# Substitutions in a minibinder against a ToxN/AbiQ family toxin

A loop tyrosine, offering both an aromatic face and a hydroxyl group, marks this site on a type III toxin-antitoxin system ToxN/AbiQ family toxin from Bacillota. The binder is a 70-residue miniprotein. All structures and binding effects here are computed, and only experiments could confirm them.

Target sequence: MKFSFYRADALYCDYLRKSDPCVPYTMDQKEARPFIGIVLTLNDYDYYAPLTSPKPKHLHMKNQVDFLKINGGVWGAINFNNMIPIHSDQLEHIDIRILPTDDKATVDYKNLLANQLSWCNTSANAASIIQKAEKLYRIITSKTARPQLAKRCCDFRVLEVAMDHYIDCQHMQDDPGLRSAMAKLNPVTHTQEQPVAHDKEQDWTH

Starting binder: MSVRKLTDEEIEELLEILKEDPEFRERFYDFYRRHMPVDEGETFDDLLEELKKDPEFRYMLAFFLKEEEQ

Each variant alters the binder and is compared with the working design, the best one so far.

## Variant 1

What happens on changing Pro37 to Asp and Glu56 to Arg?

Result: Predicted binding is much weaker, and no reliable pose emerges. In the working design, loop residue Pro37 rests against target Met61 and Phe67, while Glu56, in helix 4, forms a salt bridge with target Lys55. Lost nonpolar contact and charge repulsion could both contribute.

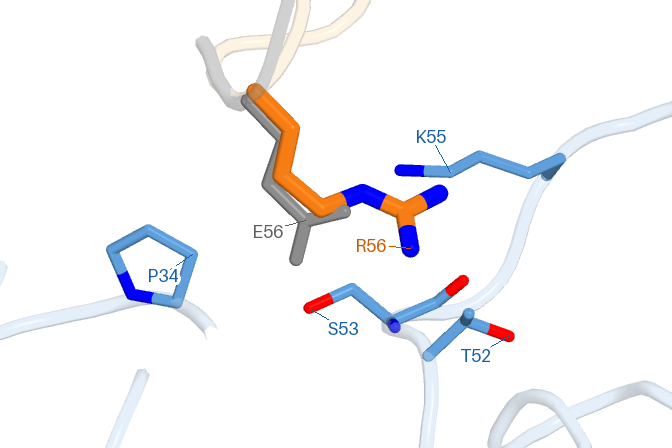
Glu56 to Arg, overlaid on the earlier pose, with the old side chain gray, the new one orange, and target Pro34, Ser53 and Lys55 blue. In every panel, a dashed line is a polar contact in that particular model; a bond that most other predictions lack is treated as absent in the text.

## Variant 2

How does the binder fare with Ser2 to Asn and Glu56 to Val?

Result: It is predicted to bind much more weakly. Val56 still meets target Pro34 but lacks glutamate's hydrogen bond to target Ser53 and salt bridge with Lys55. That loss is the likelier cause, since Asn2 only grazes the target.

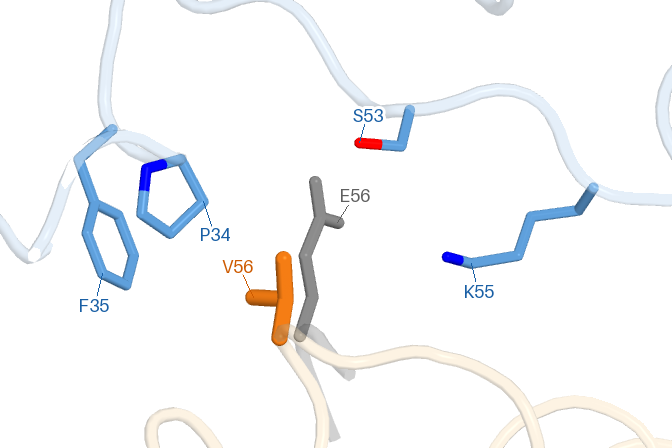
Glu56 to Val beside target Pro34, Ser53 and Lys55.

## Variant 3

What follows from Glu50 to Asp and Phe63 to Val?

Result: Predicted binding is weaker. Phe63, in helix 4, lies against target Tyr25, Met27 and Phe35, whereas the smaller valine reaches only Tyr25. Position 50 had little contact to lose, so the missing ring probably matters more, although contacts elsewhere also rearrange.

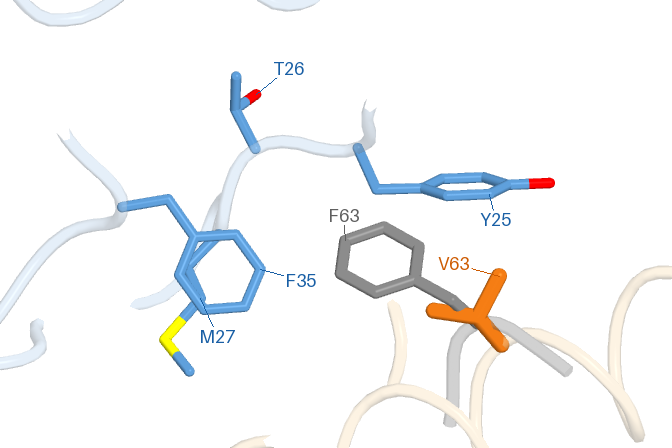
Phe63 to Val near target Tyr25, Met27 and Phe35.

## Variant 4

What is the effect of Glu56 to Lys with Phe63 to Trp?

Result: Predicted binding becomes far weaker, and the binder cannot be placed with confidence. Lys56 would put a positive charge where glutamate paired with target Lys55. Repulsion is plausible, but tryptophan's effect cannot be separated from it.

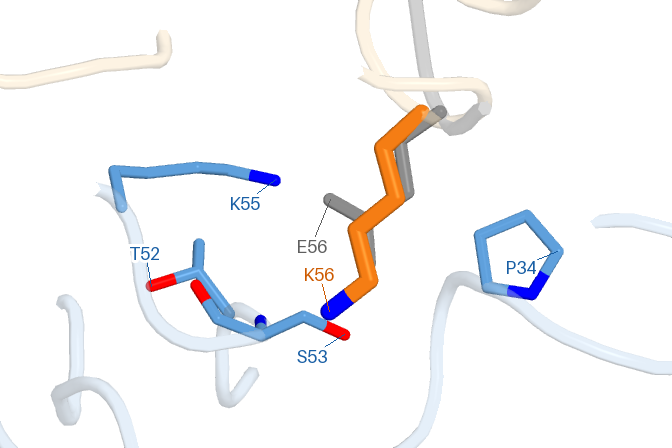
Glu56 to Lys, overlaid on the earlier pose, near target Pro34, Ser53 and Lys55.

## Variant 5

How do Ser2 to Val and Arg34 to Phe compare with the working design?

Result: The pair gives weaker predicted binding. Arg34, in helix 2, contacts target Pro21 and Cys22, and its backbone hydrogen-bonds to target Asn81 and Asn82. Phenylalanine keeps only the Cys22 and Asn82 contacts, suggesting that a flexible side chain fits better here. Position 2 has no steady contact either way.

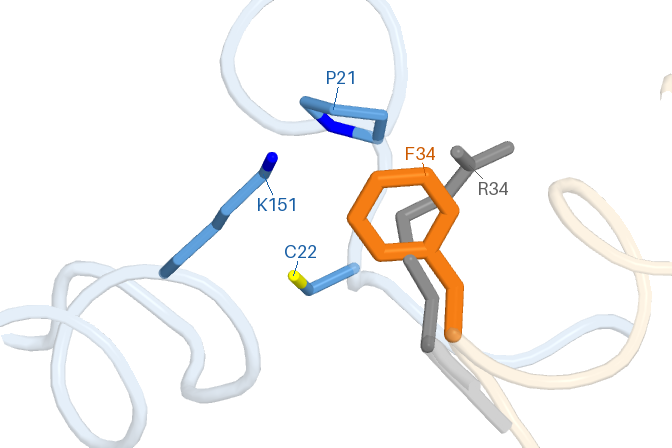
Arg34 to Phe with target Pro21, Cys22 and Lys151.

## Variant 6

What comes of Ser2 to Asp and Phe63 to Arg?

Result: Modelled binding is much weaker, with no dependable pose to inspect. Arginine's charge may suit the largely nonpolar patch of target Tyr25, Met27 and Phe35 poorly, though Asp2 could also contribute.

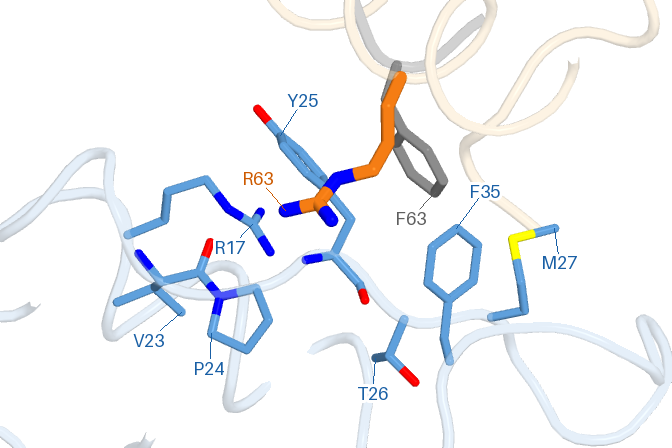
Phe63 to Arg, overlaid on the earlier pose, among target Arg17, Tyr25, Met27 and Phe35.

## Variant 7

Which way do His35 to Tyr and Asp39 to Met move the prediction?

Result: Predicted binding is weaker. Tyr35, in helix 2, keeps histidine's contact with target Tyr25, reaches target Pro24 and hydrogen-bonds through its backbone to Asn79. Loop residue Met39 adds target His60 to the existing Lys57 and Met61 contacts. These gains do not explain the decline.

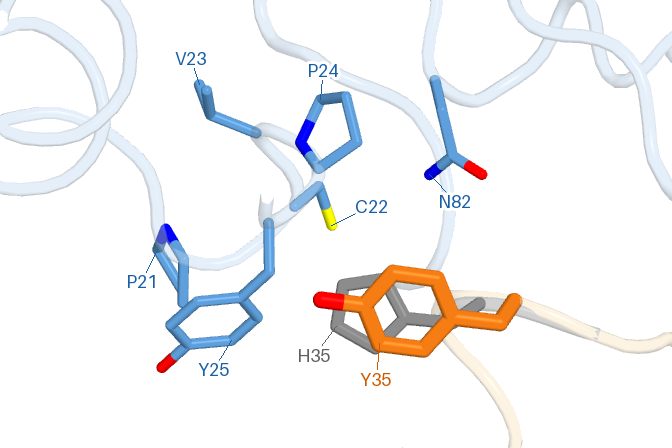
His35 to Tyr alongside target Pro24, Tyr25 and Asn82.

## Variant 8

What do Glu56 to Val and Glu69 to Val do together?

Result: They make predicted binding much weaker and leave the pose uncertain. Glu69 had no steady target contact. Both variants carrying Val56 fare badly, which points toward the loss of glutamate's polar bonds to target Ser53 and Lys55.

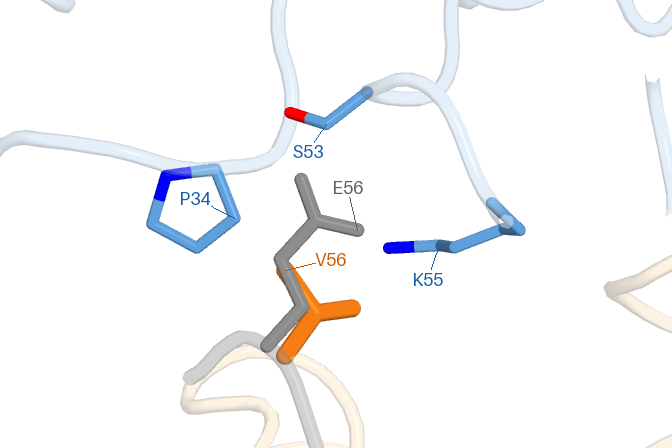
Glu56 to Val, overlaid on the earlier pose, with target Pro34, Ser53 and Lys55.

## Variant 9

How does the design respond to Glu42 to Trp and Phe63 to Ile?

Result: Binding is predicted to be far weaker, and no trustworthy pose is found. Trp42 cannot reproduce the loop glutamate's salt bridge with target Lys57, and Ile63 offers no aromatic ring to target Tyr25. Either loss could be responsible.

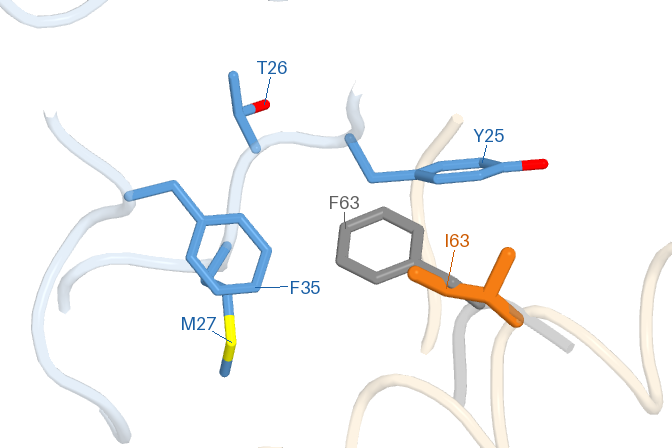
Phe63 to Ile beside target Tyr25, Met27 and Phe35.

## Variant 10

What happens with Leu47 to Ile and Phe63 to His?

Result: Predicted binding is stronger, and this variant becomes the working design. His63 gives up target Met27 and Phe35 but stays against Tyr25 and hydrogen-bonds to the backbone of target Thr26. The pose shifts, bringing binder Glu56 to target Tyr25 and Met27, while binder Met1 and Glu67 lose their Tyr25 contacts. A ring that can hydrogen-bond plausibly helps, although Ile47, without steady target contact, might act indirectly.

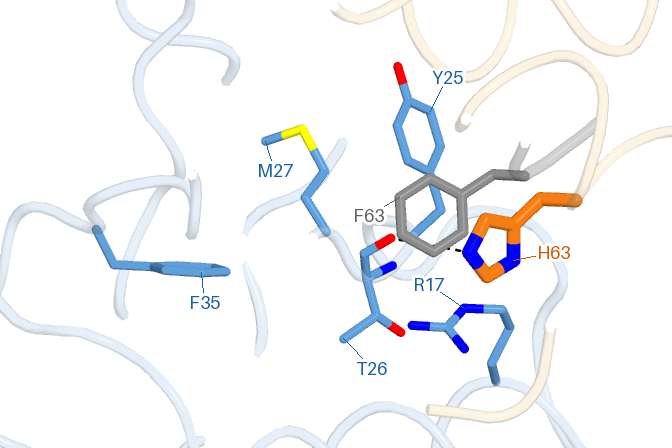
Phe63 to His near target Tyr25, Thr26, Met27 and Phe35.

## Variant 11

What is the outcome of Asp39 to Asn and Glu69 to Ser?

Result: Predicted binding is much weaker. Position 39 still touches target Met61, and position 69 still has no steady partner. Elsewhere, binder Glu42 loses its salt bridge with target Lys57, and binder Glu56 leaves target Tyr25. Removing negative charge may be costly against this lysine-rich site, but the local contacts offer no explanation.

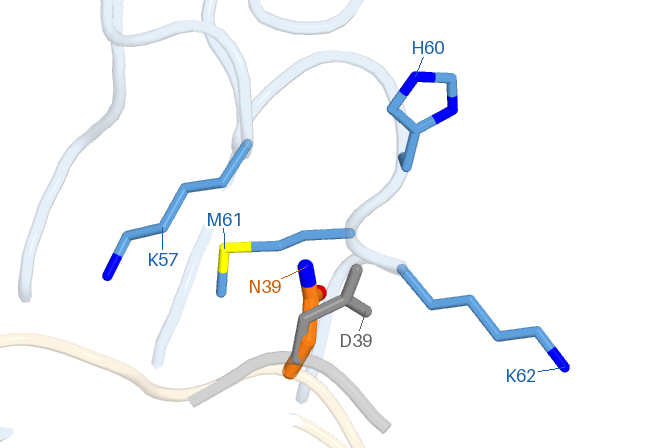
Asp39 to Asn with target Lys57, His60 and Met61.

## Variant 12

How does the binder fare with Arg33 to Met and Glu56 to Leu?

Result: Computed binding is far weaker, with no reliable placement. Met33 removes a positive charge near target Lys151, which should ease repulsion. Leucine, however, cannot make Glu56's current hydrogen bond to target Tyr25 or its salt bridge with the target's own Arg33, making it the likelier cause.

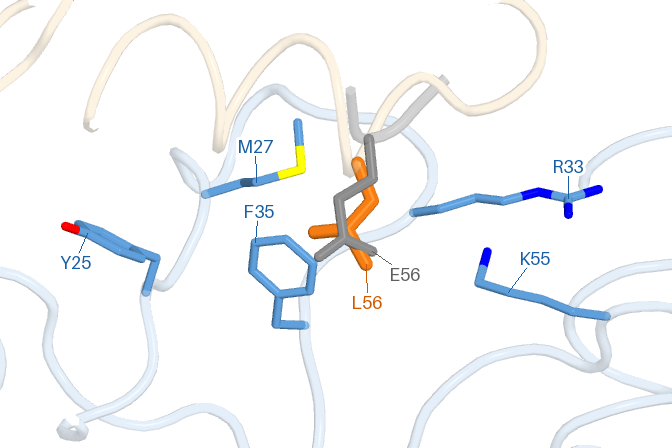
Glu56 to Leu among target Tyr25, Met27, Arg33 and Lys55.

## Variant 13

What follows from Ser2 to Phe and His63 to Glu?

Result: Much weaker binding is predicted. Glu63 still touches target Tyr25 but loses the hydrogen bond to the Thr26 backbone, and binder Glu56 slips away from target Tyr25 and Met27. Phe2 only brushes the target, so losing histidine's ring and hydrogen-bond donor probably matters more.

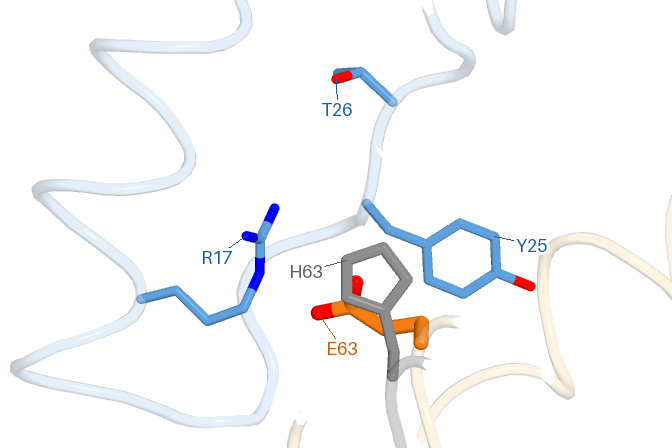
His63 to Glu beside target Arg17, Tyr25 and Thr26.

## Variant 14

What is the effect of Arg33 to Met with His63 to Trp?

Result: Predicted binding is stronger, and both substitutions enter the working design. Trp63 preserves the contact with target Tyr25 and the hydrogen bond to the Thr26 backbone, while its larger ring also presses against target Arg17 and Thr26. In helix 2, Met33 removes the like charge near target Lys151, and its backbone hydrogen-bonds to target Arg152.

Either substitution may supply the gain. Each appeared earlier in a poor variant that also replaced Glu56, which further implicates the loss of that glutamate.

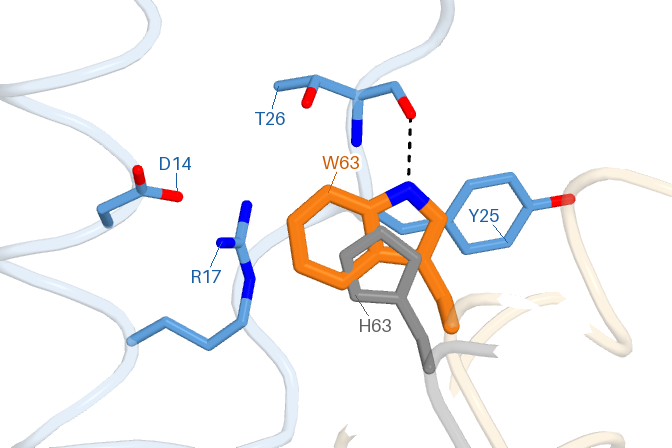
His63 to Trp with target Asp14, Arg17, Tyr25 and Thr26.

## Variant 15

Which way do Val38 to Thr and Tyr59 to Asn move the prediction?

Result: Predicted binding is much weaker. Tyr59, in helix 4, spans target Met27, Asp28 and Glu31 and hydrogen-bonds to Glu31, whereas the shorter asparagine retains only Met27. Thr38 settles against target Lys57, and contacts around binder His35 rearrange. Losing tyrosine's reach is a likely cause, though it is not isolated.

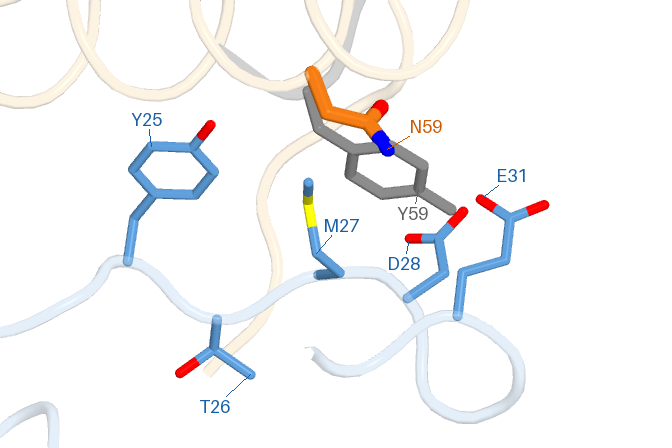
Tyr59 to Asn near target Met27, Asp28 and Glu31.

## What the target wants from a binder

The best design is variant 14, with far stronger predicted binding than the start. It carries Arg33 to Met, Leu47 to Ile and Phe63 to Trp.

Final binder: MSVRKLTDEEIEELLEILKEDPEFRERFYDFYMRHMPVDEGETFDDILEELKKDPEFRYMLAWFLKEEEQ

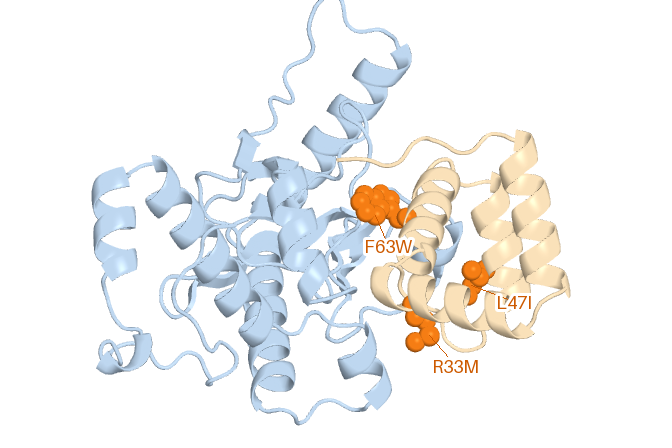
The final complex, with the target pale blue, the binder pale orange and side chains that differ from the start as orange spheres.

Because substitutions came in pairs, preferences at single positions are inferences. At binder position 63, the predictions favor an aromatic ring that can donate a hydrogen bond, tryptophan or histidine, against target Tyr25 and Thr26. They also favor tyrosine at 59 and glutamate at 56, which pairs with target Lys55 in the final complex.

Along the binder's helix 2 and the following loop, they favor an uncharged methionine at 33 and keeping Arg34, His35 and Pro37, along with acidic Asp39 and Glu42 near target Met61 and Lys57.

The predictions argue against basic or aliphatic residues at 56, charged or branched aliphatic residues at 63, and a short side chain at 59. Extra contacts alone do not ensure stronger predicted binding.